The target is a fungal rhamnose mutarotase.

Target sequence: MPETRRIGQIIRLKPECLQAYKDCHAAAWPAVLKQIKDCNISDYSIYFDDRSYTLFATMKWTGTDFEADMESMKANPEVRRWWEMTDSMQETLVDGSTGSTDSKGWWKDLEEVFRCE

Starting binder sequence: DLEQQIQRIQQRADRYFQQFRRLNRQLEQQVRQFRQRNSRKGKGSRKGSRRVAQQERQLQQRYRQRLQEILRQQQRLEEELAALRQQRAAQD

Modelled complex:
Amino acid sequence: MPETRRIGQIIRLKPECLQAYKDCHAAAWPAVLKQIKDCNISDYSIYFDDRSYTLFATMKWTGTDFEADMESMKANPEVRRWWEMTDSMQETLVDGSTGSTDSKGWWKDLEEVFRCE
Amino acid sequence: DLEQQIQRIQQRADRYFQQFRRLNRQLEQQVRQFRQRNSRKGKGSRKGSRRVAQQERQLQQRYRQRLQEILRQQQRLEEELAALRQQRAAQD
């Protein structure tokens, strides 16, 4: 049986990059969208808070091997190019991280405190 | 031939990515320097404050328009790459 993992994450957005960030996500690259689907990710949303300039991401993972799916995503050259662009618009909350491919992570993972099925 | 087309389009997309990164850094630097230079000029004057705010908006707008064009061109090339890669896979 596949299991549902729900993921919540935050990162800061550089204030001068807001419009560029919105523009690139309005027409995300086909190869990136395909990789997200191939890695069993769905219901992927990013929300923006204009008071703190914080991006909030939520998604569901419904695969069988989470670590393998995440390694597959990191190995995709198009995803890496996409992340280089989007990482450049963000300020990480993860000390010492150099980007989305860093083993420390780039977006900060949040604790789930409530779920209603 | 198909492999060469993919490599050529990839190189063009890479050039747009580098332009995007450079311009985004320039915008960040220009806005920071503009704000530092003008942190005191609008103090106590409504006319001066409005002029400075207008100047900053015009600066940001010029960079945002350039960045938006780069993103549009990059998106077009990434769509072309996706089509070419699908064609390559079908030949196998």
């Amino acid at each position: 049986m596949p299991e549902t993992r729900r993921i919540g994450q935050i990162i800061r957005l550089k204030p001068e990059c807001l419009q560029a960030y919105k523009d690139c996500h309005a027409a995300a690259w086909p190869a990136v969208l395909k990789q997200i689907k191939d890695c069993n990710i769905s219901d992927y949303s990013i929300y923006f808070d204009d008071r703190s300039y914080t991006l909030f991401a939520t998604m569901k993972w419904t695969g069988t091997d989470f670590e393998a799916d995440m390694e597959s995503m990191k190995a995709n050259p198009e995803v890496r190019r996409w992340w280089e662009m989007t990482d450049s618009m963000q300020e990480t909350l993860v000390d010492g991280s150099t980007g989305s491919t860093d083993s420390k992570g780039w977006w900060k993972d949040l604790e789930e405190v409530f779920r209603c099925e | 031939d198909l492999e060469q087309q993919i490599q050529r389009i990839q190189q063009r997309a890479d050039r747009y990515f580098q332009q995007f990164r450079r311009l985004n850094r320039q915008l960040e630097q220009q806005v920071r320097q503009f704000r530092q230079r003008n942190s005191r000029k609008g103090k106590g004057s409504r006319k001066g404050s409005r002029r400075v705010a207008q100047q900053e908006r015009q600066l940001q707008q010029r960079y945002r328009q350039r960045l938006q064009e780069i993103l549009r061109q990059q998106q077009r090339l990434e769509e072309e790459l996706a089509a070419l890669r699908q064609q390559r896979a079908a030949q196998d």

All structures and binding effects described here are computed, and however reasonable they look, none has been measured.

The first design combines F20M in the binder's first helix with E78L in its second, and it is expected to be a much weaker binder than the start. Originally, F20 rests against the target's A20, M85 and M89, while binder E78 lies against target W29, close to the like charge of the target's own E78. The variant cannot be placed reliably on the target, so neither replacement can be blamed separately.

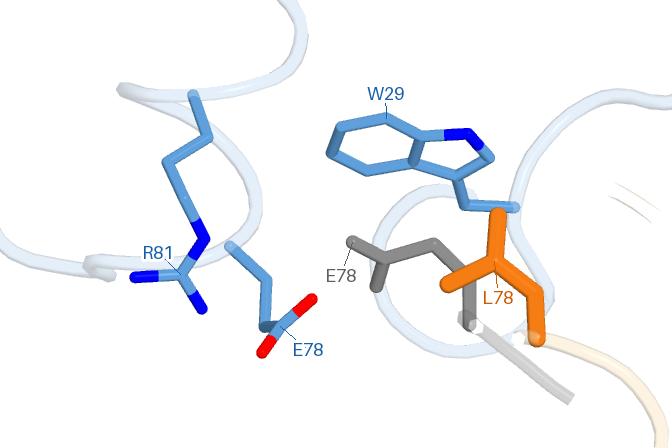
E78L beside target W29, E78 and R81, with the old side chain in gray, the new one in orange and target residues in blue. Throughout, dashed lines are the polar contacts of just the one model drawn; the text goes by what most predictions agree on, which may be fewer bonds.

With E78L alone, predicted affinity falls. Leucine might seem a good neighbor for target W29, and it removes a possible repulsion from target E78, yet again no dependable binding arrangement emerges. The glutamate apparently supplies something that leucine does not, though the contacts do not say what.

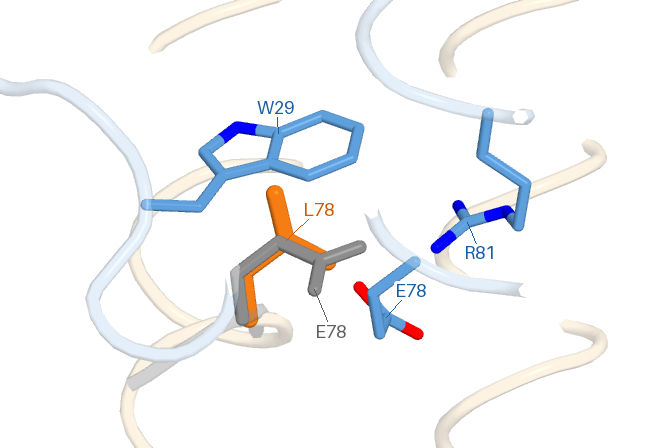
E78L laid onto the earlier design's pose, with target W29, E78 and R81.

R21H, in the first helix, leaves predicted affinity about where it was. The arginine has no persistent partner on the target, and the histidine only grazes target E84, M85 and S88, probably too lightly to matter. The starting design remains the current lead.

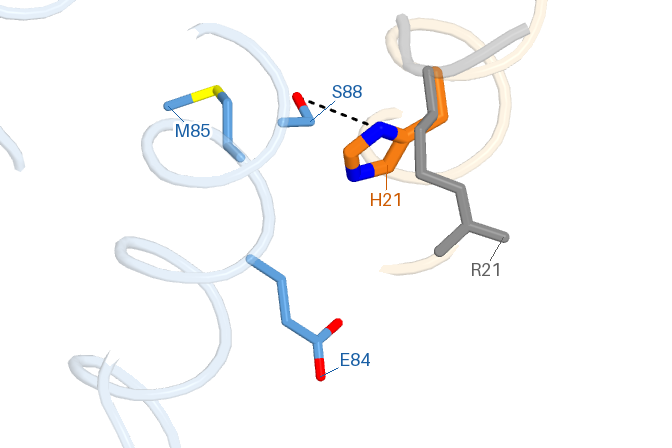
R21H with target E84, M85 and S88.

A design carrying A13H, Q74R and Q75I is far less likely to bind, by the model. In the current lead, A13 makes no regular contact, Q74 brushes target W29 and M85, and Q75 sits against target A27 in a loop. Extra bulk at binder position 13 or a new charge at 74 could be awkward, but without a trustworthy complex the cause stays open.

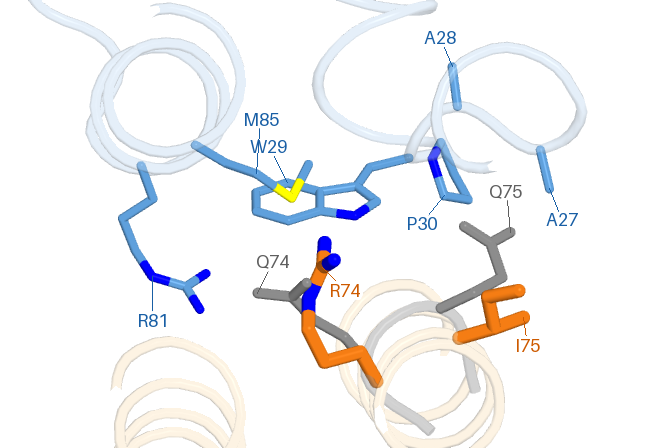
Q75I and Q74R laid onto the earlier design's pose, with target A27, A28, W29, P30, R81 and M85.

Next come E28L, R64L and E79M, which together make little difference to predicted affinity. Binder E28 forms a salt bridge with target K14 but also lies against the like-charged E16; leucine gives up both and just skims K14. On the second helix, L64 meets target E16 where the arginine met Q19, and M79 keeps the contact with target P30.

The binder also shifts. Its F17 moves from target M85 to R81, its F20 leaves M89, and its Q68 loses a hydrogen bond to D23. Gains and losses may cancel, and the replacements are not kept.

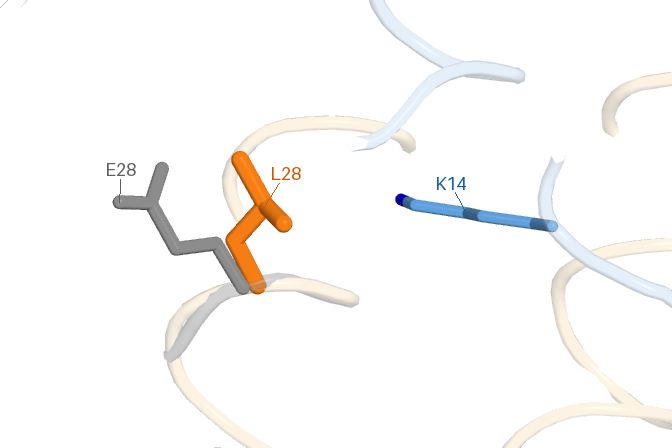
E28L near target K14, with the old binder laid onto the new pose.

The single replacement A82F is expected to give a much stronger binder. Far along the second helix, the alanine reaches only target P30, whereas phenylalanine spreads across P30, A31 and K34. A proline ring, an alanine methyl and the hydrocarbon stem of a lysine offer a good surface for an aromatic ring, so added nonpolar burial is the likely explanation. Elsewhere, binder Q60 gains a contact with target E16, and binder R64 a hydrogen bond to Q19. This design becomes the current lead, and F82 is carried forward.

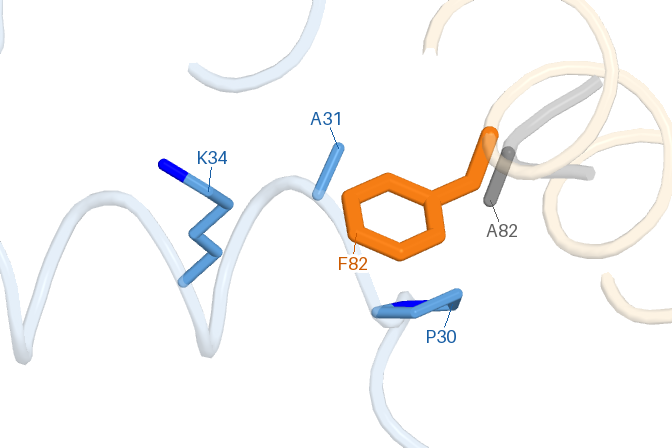
A82F with target P30, A31 and K34.

Adding Q68R and Q75K yields a design about as likely to bind, by the model, as the current lead. Q68 now only brushes target D23, and arginine turns that into a salt bridge. K75 extends the glutamine's contact from target A27 to A28, while binder L71 trades target A20 for D23. An exposed salt bridge often repays little more than the cost of shedding water, which may be why the design gains nothing.

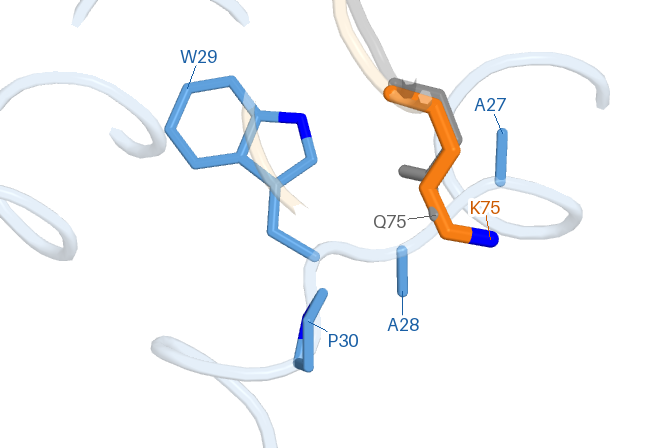
Q75K with target A27, A28, W29 and P30.

When D14Y, E78V and L81R are introduced together, predicted affinity falls steeply. Tyrosine cannot reproduce the salt bridge from binder D14 to target R81, and valine shortens the side chain lying against target W29. Binder L81 only grazes target E78, so an arginine there might have found an acidic partner. The complex is too uncertain to show whether it does, or which replacement costs most.

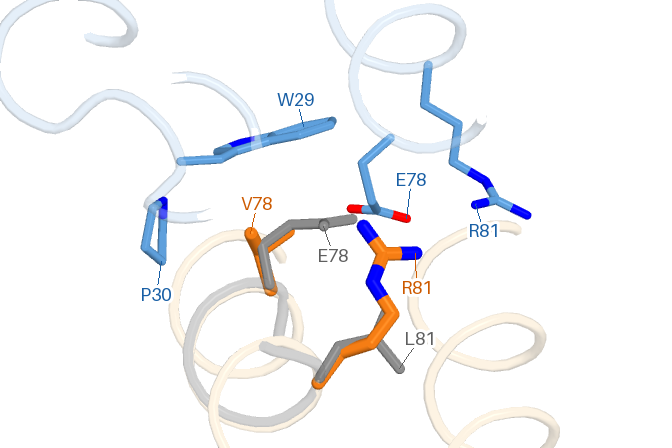
E78V and L81R laid onto the earlier design's pose, with target W29, P30, E78 and R81.

The combination of E28F, Q60N and E78V is expected to be a weaker binder. F28 still touches target E16 but has no salt bridge to K14, and the shorter N60 no longer reaches E16. V78 stays against target W29, free of the charge conflict, while binder R64 loses its hydrogen bond to Q19. The lost polar contacts could contribute, as could the valine.

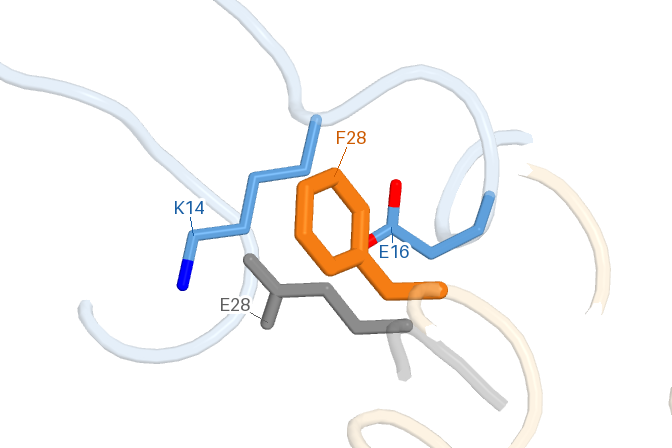
E28F with target K14 and E16.

Q74N, E78D and E79T shorten neighboring side chains on the second helix, and the result is much less likely to bind, by the model. In the current lead, Q74 and E78 lie against target W29, and E79 against P30. The variant has no reliable placement. Lost reach could be responsible, as could the poorer helix-forming tendency of all the new residues. Keeping a negative charge at binder position 78 does not protect this combination.

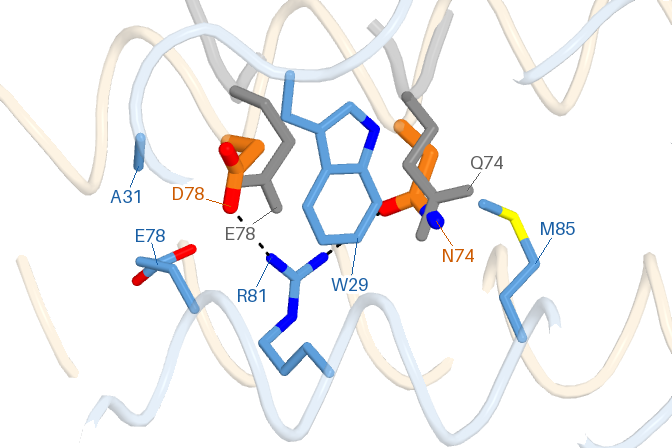
E78D and Q74N with target W29, A31, E78, R81 and M85.

Predicted affinity holds roughly steady with Q10W and E28R, both in the first helix. W10 leans on target R81 as the glutamine did. R28 touches target K14 and E16, but the charge reversal puts it beside a like charge in K14. The salt bridge from binder D14 to target R81 disappears, as does the hydrogen bond from binder R64 to Q19. Either these links are modest contributors or the new packing makes up for them.

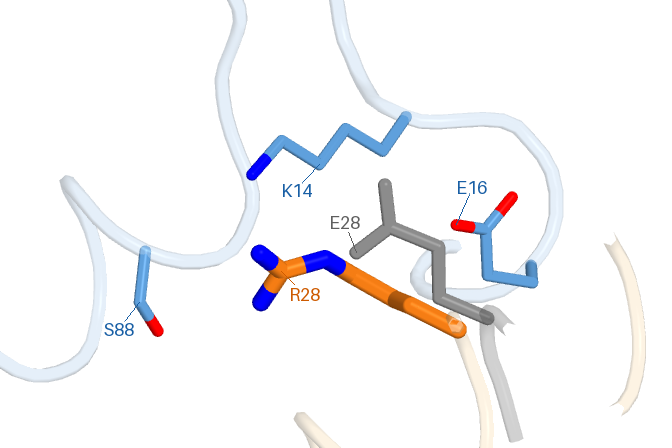
E28R with target K14, E16 and S88.

D14M with F20V is expected to make a far weaker binder. Methionine gives up the salt bridge and hardly meets target R81, while valine loses the phenylalanine's hold on target A20, M85 and M89. The second helix adjusts: its L67 takes up target A20, Q68 and L71 settle against D23, and Q60 and R64 lose their links to E16 and Q19. Since the previous design tolerated losing the same salt bridge, the uncovered hydrophobic patch is the likelier cause, although F20V is not tested alone.

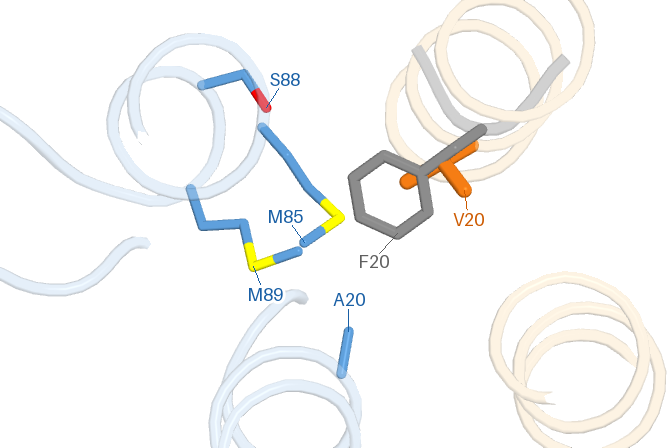
F20V with target A20, M85, S88 and M89.

With F17H and E78N, the design is neither more nor less likely to bind, by the model. In the first helix, H17 keeps the phenylalanine's contacts with target E84 and M85, adds R81 and forms a hydrogen bond to E84. N78 stays on target W29 without the like-charge pairing, and binder R64 again lets go of its hydrogen bond to Q19. Glutamate is therefore not indispensable at binder position 78, though the histidine may be offsetting a cost.

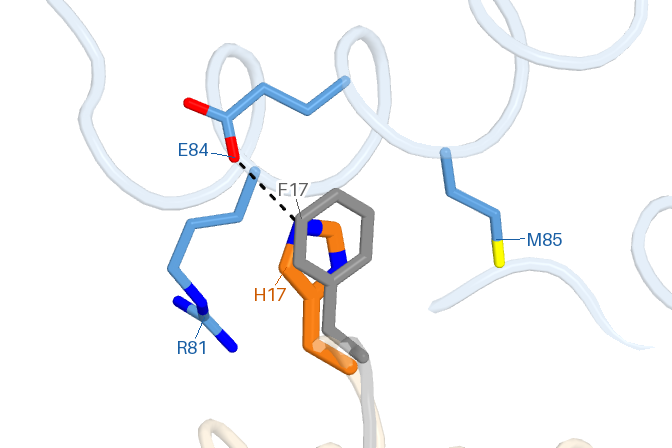
F17H with target R81, E84 and M85.

A sharp fall in predicted affinity follows E28P, E78I and E79A. P28 touches target E16 but cannot pair with K14, and proline is liable to bend the first helix. I78 retains target W29, whereas A79 falls short of P30. Binder Q74 also comes off W29, and Q60 and R64 lose their links to E16 and Q19. The losses are too widespread to assign to one replacement.

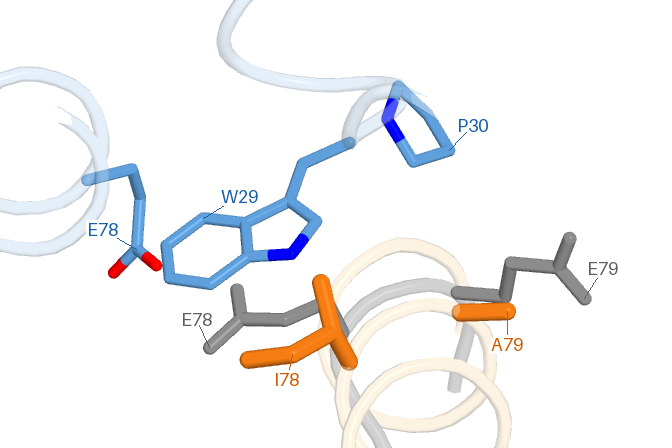
E78I and E79A with target W29, P30 and E78.

N24D by itself is expected to give a weaker binder. This first-helix asparagine lightly touches target C17, S88 and M89; the aspartate loses M89, and binder R64 loses its hydrogen bond to Q19. Such small changes do not explain the result well. One possibility is that a charge is costly beside this largely nonpolar patch, with no positive partner among its contacts.

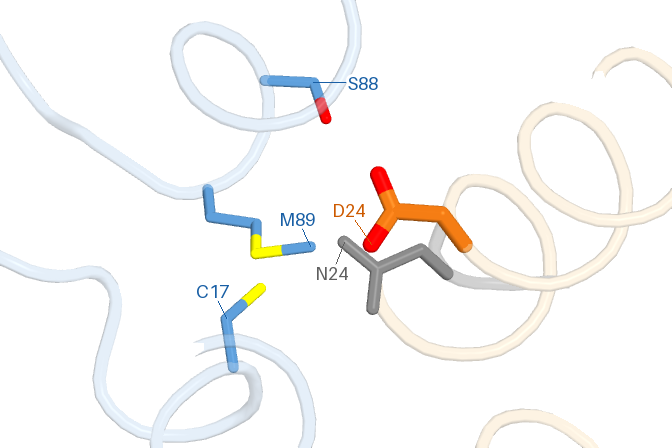
N24D with target C17, S88 and M89.

With F20W, E28H and Q75Y, predicted affinity rises. W20 keeps target M85 and reaches E84 in place of A20 and M89. H28 only skims target K14 and S88, shedding both the salt bridge and the repulsion from E16. Y75 covers target A28 as well as A27. Meanwhile, binder F17 moves from target M85 to W29, L27 leaves E16, and R64 loses its hydrogen bond to Q19.

Broader aromatic surfaces may account for the gain, but no replacement is isolated. All three are carried forward, and this design becomes the current lead.

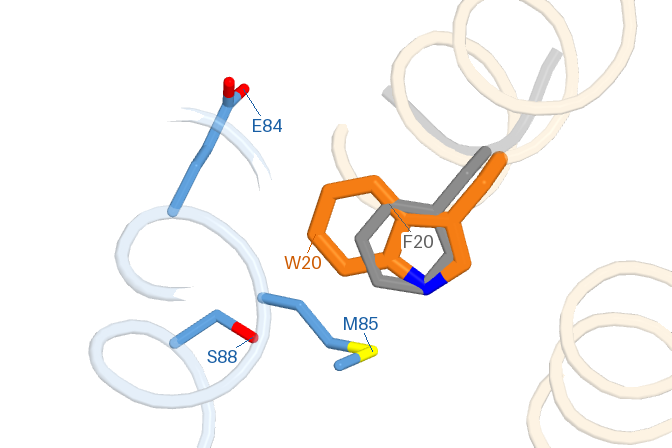
F20W near target E84, M85 and S88, with the old binder laid onto the new pose.

F17V and Q74V, one in each helix, make the design more likely to bind, by the model. V17 keeps the phenylalanine's contacts with target W29 and R81 and exchanges E84 for M85, while V74 gives W29 a nonpolar neighbor in place of glutamine. Binder A13 now reaches target R81, Q18 forms a hydrogen bond to E84, and W20 meets C24. In return, binder Q60 leaves E16, E79 leaves P30, and Q68 loses a hydrogen bond to D23. The compact side chains may let the first helix seat more closely, though their separate effects are unknown. Both are kept.

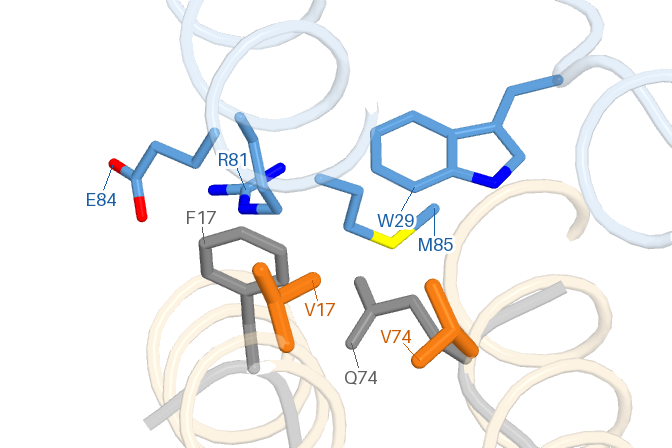
F17V and Q74V with target W29, R81, E84 and M85.

That design is the best overall. It carries F17V, F20W, E28H, Q74V, Q75Y and A82F, has a confidently modelled interface, and is expected to be a much stronger binder than the start.

Final binder sequence: DLEQQIQRIQQRADRYVQQWRRLNRQLHQQVRQFRQRNSRKGKGSRKGSRRVAQQERQLQQRYRQRLQEILRQVYRLEEELFALRQQRAAQD

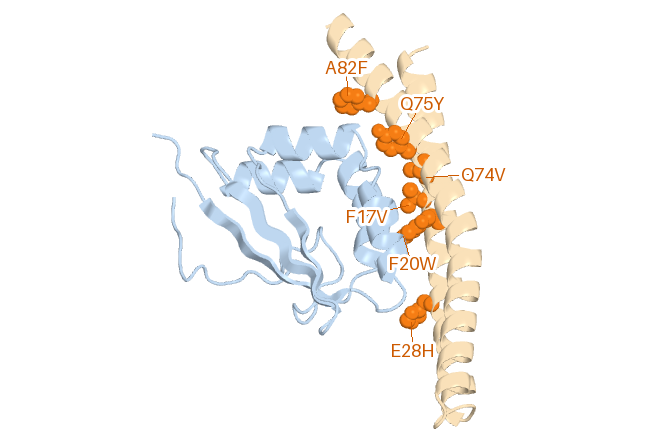
The whole final complex, with the target in pale blue, the binder in pale orange and the side chains that differ from the start as orange spheres.

Against this target, the predictions favor nonpolar packing bordered by polar contacts. The clearest preference is for phenylalanine at binder position 82, covering target P30, A31 and K34. They also favor a large aromatic at binder position 20, where the final tryptophan meets target C24, M85 and M89, with binder L71 alongside. Around target W29 and its loop, valines at binder positions 17 and 74 and tyrosine at 75 do well, though each is tested only in combination.

In the final model, binder D14 pairs with target R81, Q18 and R21 with E84, R64 with D23, H28 with E16, and R85 with target E78. Several polar links come and go with little predicted effect, so they seem secondary. Binder E78 is best retained: despite the like charge nearby, it lies against target W29 and, in the final complex, forms a salt bridge with target R81.

The predictions argue against leucine at binder position 78 and aspartate at 24. On the weaker evidence of combined replacements, they also disfavor valine, isoleucine or aspartate at 78, a smaller or nonaromatic residue at 20, proline at 28, and shortening the binder side chains that face target W29 and P30 all at once.